Interviewer: The starting design is a nanobody against a SnoaL-like domain-containing protein.

The target sequence is MTSEAIATVEAYFDAFGTRDMERVLSHFTPEATWTIPGDPALTPWAGSRTGPVEIRQSLTAFFAAVEPLAFELGTMVEVDGRVLAPGWYSSRFHPSGQVLESEMILRFTVADGLIDDYRVFEDSLGITRTHLGDPLTSTPG

The nanobody sequence is QLQLVESGGGLVQAGGSMRLSCAASRNFIFMEVGWHRQAPGKQRELVAKIIGGSTDYADSVKGRFTISRDNTKNTVYLQMNSLKVEDTAVYYCAAQFMPFGPAYWGQGTQVTVSS

Predicted complex (target, then binder):
């Protein structure tokens, strides 16, 4: 049986796939916390945010920069009052044009049928390098 | 790599019903899924699509066909009612990330409607 919290996260994922920003944001509480590790000066979607206005800024930057090529979501589980959703993806980052294949775990807290906290655990260094087109160049001296 | 396998096609008399299934090797999350068809000598055309619970249909099938998704089975269905001879085609399932991304296609299933 799917828990109410997992069902809430599934509804959010459905909305996320549509790219309909108002529908996506409707799944969050007004005080929801949203954390994507990384340096927002380098990857504008990164950082900590509170509430739908700030979350919109993160999602807008993400949707502009990240082109999904493949995705696989693992089994969601509820542990210690949180939903954990493991995943794997292949995405092209713009404007670099480079592709990253990587894994992640999404963590949600659900309150009264809405997401109250979101955090992703992922390869922030790989993402930043791929987004910036990190040159692996060295000039022999 | 996402793989899509269609099933449920075959021979049916005009006026009959048929249900097609599109099973995915992994979940469809974040993807739009559509059914397309190609009759002999014709261009492939979109028949129905579904994303996030929203559906859209070609005018030629509205009211007769219904697309639905079962996320627990990673499967999308096309219920085809009141079938006509002109519905005869190979039906293909396709999935893609919006608004861009590569489309993944199944191998197709033949639907033949006889009078």
């Amino acid at each position: 049986m799917t828990s109410e919290a997992i069902a809430t996260v599934e509804a959010y994922f459905d909305a996320f796939g549509t790219r309909d920003m108002e529908r996506v944001l409707s799944h969050f509480t007004p005080e929801a916390t949203w954390t994507i590790p990384g340096d927002p000066a380098l990857t504008p979607w990164a950082g900590s945010r509170t509430g739908p206005v700030e979350i919109r800024q993160s999602l807008t930057a993400f949707f502009a920069a990240v082109e999904p090529l493949a995705f696989e979501l693992g089994t969601m589980v509820e542990v210690d009052g949180r939903v954990l959703a493991p995943g794997w993806y292949s995405s092209r980052f713009h404007p670099s044009g480079q592709v990253l294949e990587s894994e992640m775990i999404l963590r949600f807290t659900v309150a009264d049928g809405l997401i109250d906290d979101y955090r992703v655990f992922e390869d922030s260094l790989g993402i930043t390098r791929t987004h910036l087109g990190d040159p692996l160049t060295s000039t022999p001296g | 790599q996402l793989q899509l396998v269609e099933s449920g096609g075959g021979l049916v008399q005009a006026g009959g019903s048929m249900r097609l299934s599109c099973a995915a090797s992994r979940n469809f999350i974040f993807m739009e899924v559509g059914w397309h068809r190609q009759a002999p000598g014709k261009q492939r055309e979109l028949v129905a699509k579904i994303i996030g619970g929203s559906t859209d249909y070609a005018d030629s099938v509205k009211g007769r066909f219904t697309i639905s998704r079962d996320n627990t089975k990673n499967t999308v269905y096309l219920q085809m009612n009141s079938l006509k001879v002109e519905d005869t085609a190979v039906y293909y399932c396709a999935a893609q990330f919006m608004p861009f991304g590569p489309a993944y296609w199944g191998q197709g299933t033949q639907v033949t409607v006889s009078s």

How does it sit?

Designer: All three CDR loops take part. In CDR1, I29 and F30 cover a hydrophobic patch around target F13 and F71, while R26 and N27 meet a strand at target E72 and L73. CDR2 rests by target G17, T18 and R23. In CDR3, F97 lies along target P68 to F71. Numbering is sequential along each chain and follows no antibody scheme. Every structure and binding effect here is computed, not measured.

Interviewer: Each step mutates the best design so far, the reference. What comes of R26K+I29P+F100Y+Y104G?

Designer: Binder R26 forms a salt bridge with target E72, I29 touches target F13, F71 and L73, and Y104 hydrogen-bonds to the backbone of target L69. F100 has no stable partner. The variant ranks worse and is dropped. It has no reliable pose, so the cause is uncertain, though several contacts are put at risk together.

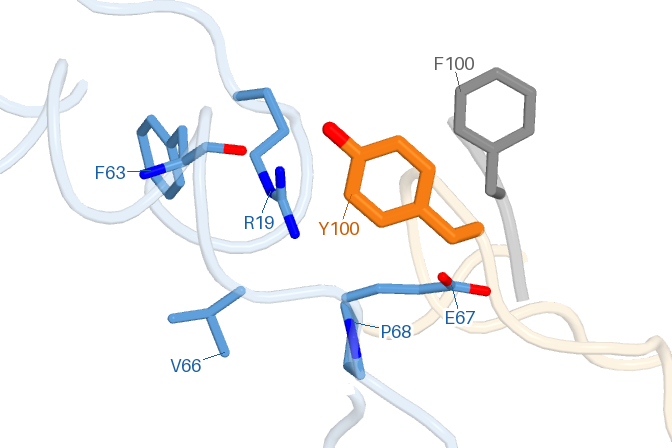
F100Y is overlaid on the reference pose near target R19, E67 and P68, with the old side chain gray, the new one orange and target residues blue. Throughout, dashed lines are the polar contacts of just the one model drawn; the text counts only contacts that most of the models share.

Interviewer: What about G52F alone?

Designer: The backbone of binder G52 hydrogen-bonds to target R23. Computed binding goes down, and the variant cannot be placed with confidence. A phenyl ring may not fit where the backbone comes so close to the target.

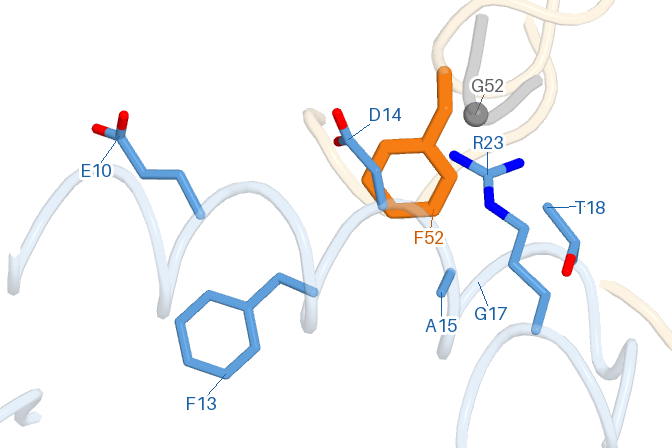
G52F is overlaid on the reference pose near target D14, T18 and R23.

Interviewer: And I51S+G101H?

Designer: Binder I51 rests on target G17 and T18, while G101 makes no lasting contact. The pair is expected to reduce affinity. No dependable pose emerges; serine may give up useful nonpolar packing, but the histidine could also be responsible.

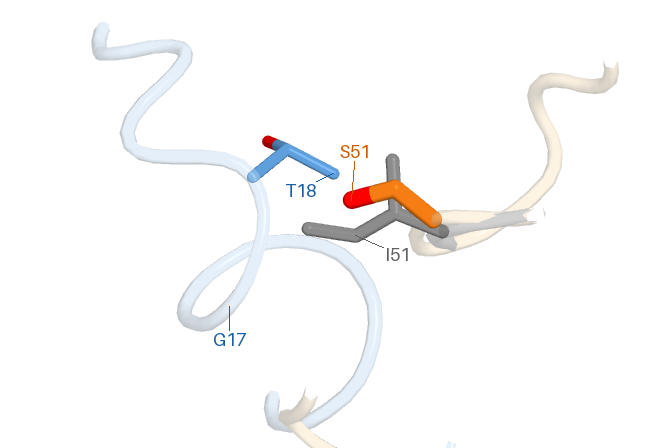
I51S is overlaid on the reference pose beside target G17 and T18.

Interviewer: How does I29V+I51L+G101T fare?

Designer: Binder I29 sits on the hydrophobic patch, I51 sits on target G17 and T18, and G101 has no regular partner. This step ranks worse. The placement is uncertain, so contacts cannot say whether the two conservative swaps or the loss of a flexible glycine matter more.

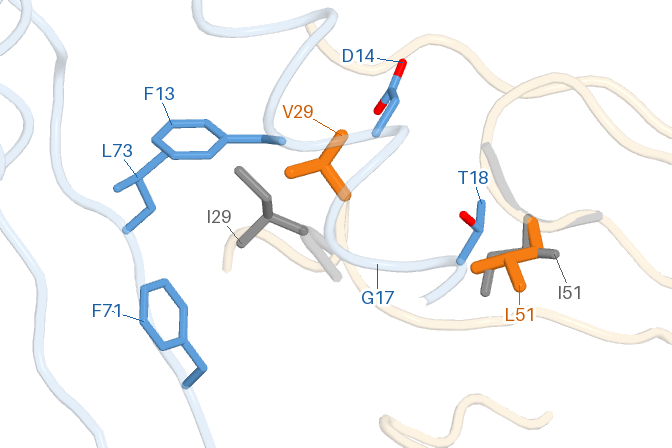
I51L and I29V are overlaid on the reference pose near target F13, G17, T18 and L73.

Interviewer: What does P102D do?

Designer: Binder P102 leans on target L69. Computed binding is essentially unchanged, and the starting design remains the reference. The aspartate finds no steady partner, and the salt bridge from binder R26 to target E72 disappears, which suggests that neither contact is decisive in this pose.

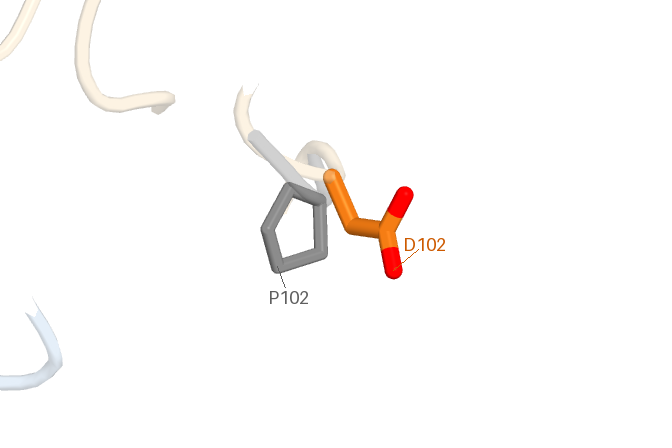
P102D is shown with the old binder laid onto the new pose and no target residue near enough to draw.

Interviewer: And N27R+P102M?

Designer: Binder N27 touches target L73 and hydrogen-bonds to its backbone, and P102 contacts target L69. Together the mutations are expected to reduce affinity. The pose is unreliable, but a long arginine may be poorly suited to replacing asparagine's short-range bond.

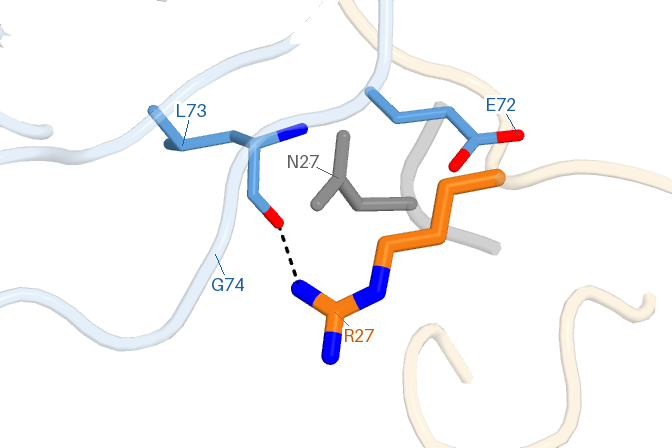
N27R is shown with target E72, L73 and G74.

Interviewer: What happens with I29M+M98D+F100Y?

Designer: Binder I29 occupies the hydrophobic patch, the M98 backbone bonds to target R19, and F100 has no settled contact. Computed binding goes down, with no trustworthy pose. An aspartate near an arginine might look attractive, but the existing bond uses the backbone and says little about where a charged side chain would land.

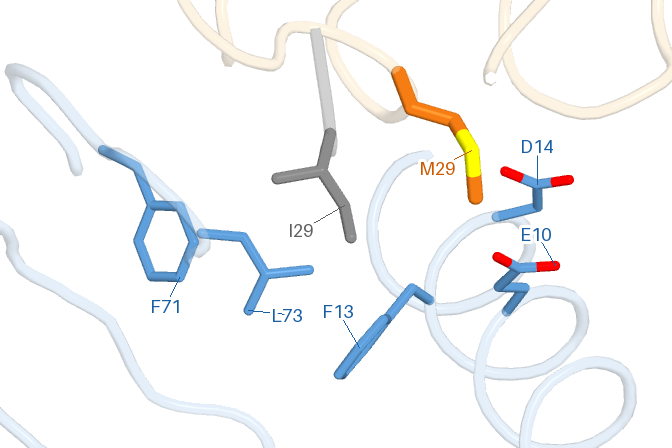
I29M is overlaid on the reference pose near target F13, F71 and L73.

Interviewer: How about M31L?

Designer: Binder M31 has no consistent contact with the target. The variant ranks better and becomes the reference. Leucine makes no steady contact either, although binder F100 now packs against target E67. The benefit seems indirect, perhaps because the less flexible side chain helps settle the loops.

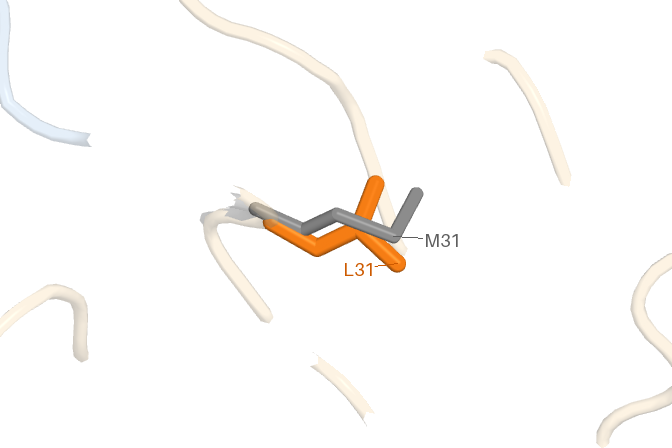
M31L is shown with no target residue close enough to draw.

Interviewer: With L31 in place, what does I29V+F30G+P99G+F100S do?

Designer: Binder I29 touches target F13, F71 and L73, and F30 covers target F13, F16, G17 and F71. P99 has no stable partner, and F100 lies against target E67 and P68. Computed binding goes up sharply, and all four mutations are carried forward.

The pose shifts. V29 packs against target E10, F13 and L73, the G30 backbone bonds to target D14, and S100 bonds to the backbone of target P68. Binder L2 gains packing and a backbone bond with target E72, and F97 reaches target F16, while Y104 loses its bond to target L69. Shedding two bulky rings may let the loops seat differently and make backbone bonds, though no single mutation can be credited.

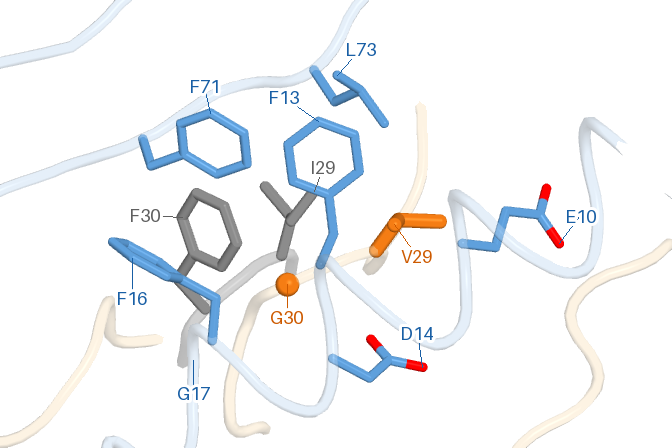
I29V and F30G are shown with target E10, F13, D14, F16, F71 and L73.

Interviewer: What of N27M+G30Y+L31R+G52N?

Designer: Binder N27 bonds to the backbone of target L73, and G30 to target D14. L31 now touches target F71, while G52 only grazes target D14 and R23. This step ranks far worse and yields no credible pose. Tyrosine may crowd the close approach at position 30, and arginine brings charge to a nonpolar contact.

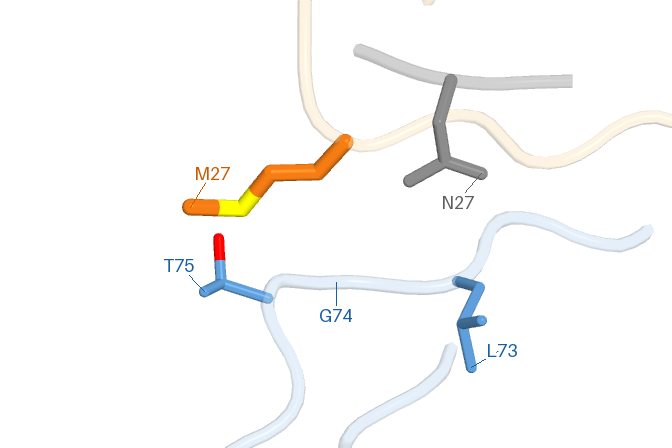
N27M is overlaid on the reference pose beside target L73, G74 and T75.

Interviewer: And N27V+G30Y?

Designer: Binder N27 and G30 hold those same hydrogen bonds to target L73 and D14. Computed binding goes down steeply, again without a reliable placement. G30Y is common to both steps, which casts suspicion on it, but both also remove the hydrogen-bonding amide of N27.

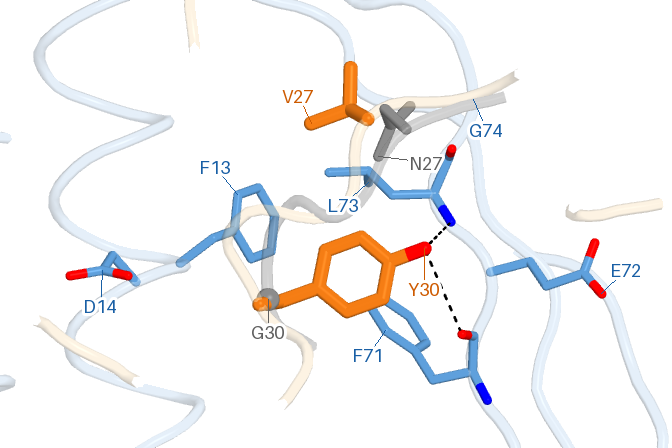
G30Y and N27V are shown with target F13, D14, F71 and L73.

Interviewer: What does N27Y do by itself?

Designer: It replaces the asparagine that bonds to the backbone of target L73, and it is expected to reduce affinity. The tyrosine hydrogen-bonds to target E10 and packs against target E10, L73 and M76. Those additions apparently do not repay the lost bond or the cost of fitting a large ring.

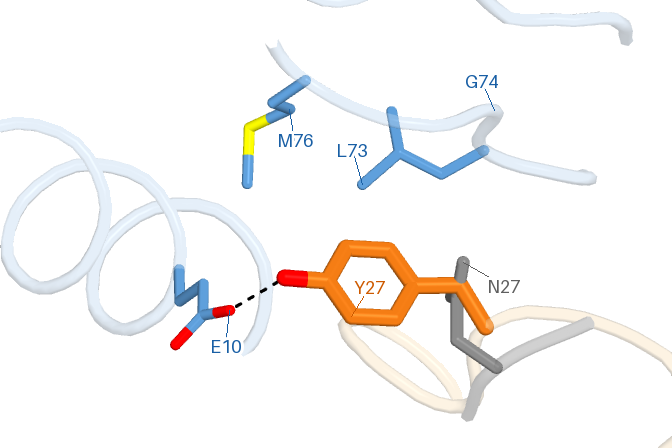
N27Y is shown with target E10, L73, G74 and M76.

Interviewer: How does L31H+S54D+G99I+S100F compare?

Designer: Binder L31 touches target F71, S54 brushes target R23, G99 has no steady partner, and S100 bonds to the backbone of target P68. The variant ranks far worse. D54 forms a salt bridge with target R23, but H31 only skims target D14 and F71, I99 finds no partner, and F100 trades the hydrogen bond for packing against target R19. Binder L2 and Y104 also let go of target E72. Bulk in CDR3 may be unseating the binder.

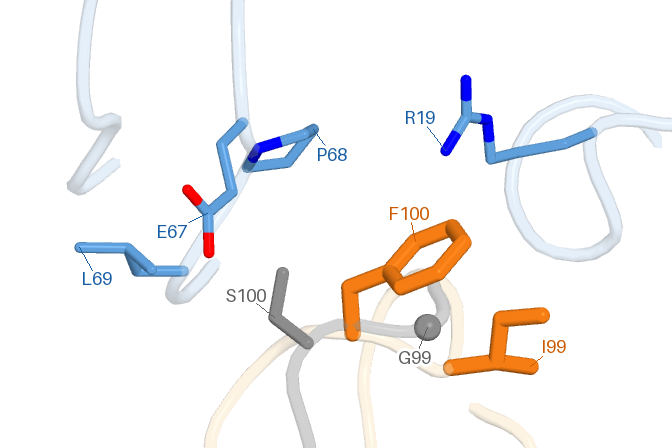
S100F and G99I are shown with target R19, E67, P68 and L69.

Interviewer: What about E32T+S54D?

Designer: Binder E32 has no lasting target contact, and S54 is just within reach of target R23. The pair is expected to enhance affinity and joins the reference. D54 again forms the salt bridge, while T32 stays out of steady contact. Charge pairing is the likely gain, perhaps masked by the other mutations in the previous step, although removing the glutamate could also help.

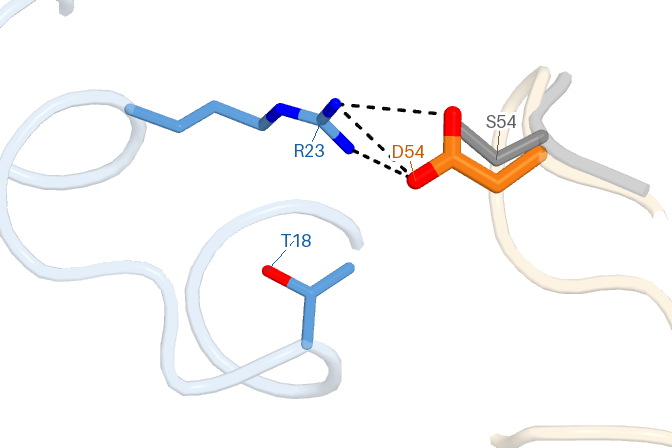
S54D is shown with target T18 and R23.

Interviewer: And V29L+I51V+S100L?

Designer: Binder V29 contacts target E10, F13 and L73, and I51 contacts target G17 and T18. S100 bonds to target P68 and touches target L69. Computed binding goes down. L29 misses target F13, V51 keeps the same partners, and L100 meets target R19 and P68 without the hydrogen bond. Binder G30 also loses its bond to target D14, and L31 leaves target F71, so the larger residue at 29 may be displacing CDR1.

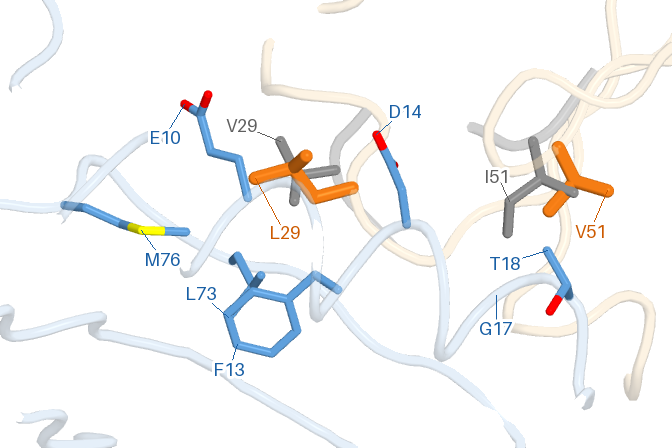
V29L and I51V are shown with target E10, F13, G17, T18 and L73.

Interviewer: What comes of N27S+F28I+I51L?

Designer: Binder N27 bonds to the backbone of target L73, F28 grazes target D14, and I51 rests on target G17 and T18. Computed binding goes up, making this the reference. S27 packs against target L73 without that bond, I28 has no stable contact, and L51 extends its packing to target D14. Binder R26 gains packing with target E72 and N71 bonds to target E10, while L31 and Y104 lose some packing.

Leucine may fit the helix surface better, though its effect is not isolated, and it also appears in an earlier losing combination. The backbone bond at 27 looks dispensable here, so size may better explain the N27Y result.

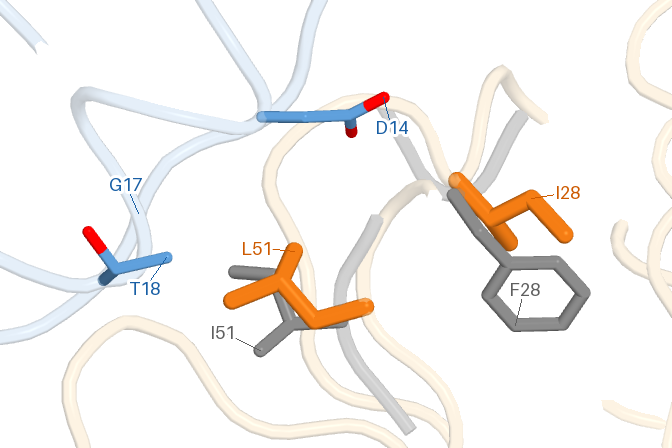
I51L and F28I are shown with target D14, G17 and T18.

Interviewer: How does S27Y+V29E fare?

Designer: Binder S27 touches target L73, and V29 sits among target E10, F13 and L73. The pair is expected to reduce affinity greatly. No convincing pose results, but glutamate would put a negative charge on a hydrophobic patch flanked by acidic target E10 and D14. Tyrosine at 27 is also unfavorable when tried alone.

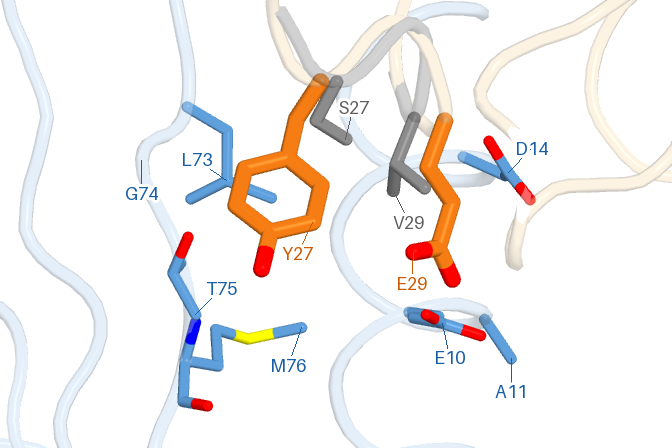
V29E and S27Y are overlaid on the reference pose near target E10, D14, L73 and M76.

Interviewer: And L51Y+Y104I?

Designer: Binder L51 spans target D14, G17 and T18, and Y104 hydrogen-bonds to target E72. This variant ranks far worse. Y51 retains only target T18, I104 has no steady partner, and binder R26 loses its packing against target E72, though G52 gains a backbone bond to target R23. The ring may be too large to lie against the helix, and isoleucine cannot supply the hydrogen bond.

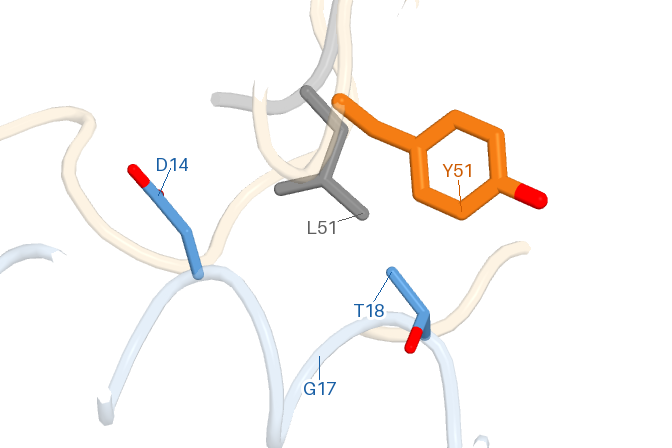
L51Y is shown with target D14, G17 and T18.

Interviewer: Which design is best overall?

Designer: The one carrying N27S+F28I+I29V+F30G+M31L+E32T+I51L+S54D+P99G+F100S. It ranks far better than the start, and its interface is predicted with confidence.

Its sequence is QLQLVESGGGLVQAGGSMRLSCAASRSIVGLTVGWHRQAPGKQRELVAKILGGDTDYADSVKGRFTISRDNTKNTVYLQMNSLKVEDTAVYYCAAQFMGSGPAYWGQGTQVTVSS

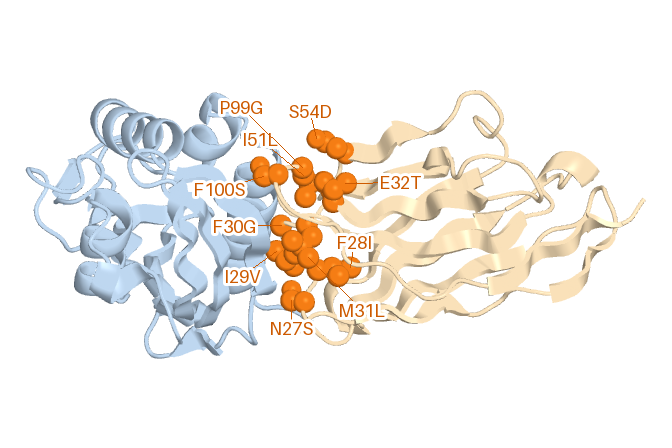
The final complex is shown with the target pale blue, the binder pale orange and side chains that differ from the start as orange spheres.

Interviewer: What does this target want from a binder?

Designer: The predictions favor a nonpolar center with closely matched side chain sizes. Binder V29 covers target F13 and L73, L51 lies over target G17 and T18, the aromatic F97 meets target F16 and F71, and M98 packs around target F16 and F63. Small residues seem preferred where the loops come close: S27 at target L73, G30 bonding to target D14, and S100 bonding to the backbone of target P68. Leucine is favored over methionine at binder position 31, apparently indirectly.

Around that center, they favor complementary polar groups. Binder D54 pairs with target R23, while R26, Y104 and the L2 backbone hold target E72. From the binder framework, R69 pairs with target D14 and N71 bonds to target E10.

They disfavor aromatic rings at binder positions 27 and 52. Rings at 30 and 51, a negative charge at 29, bulk at 100 and the loss of Y104 also look best avoided, although that evidence comes only from combined mutations.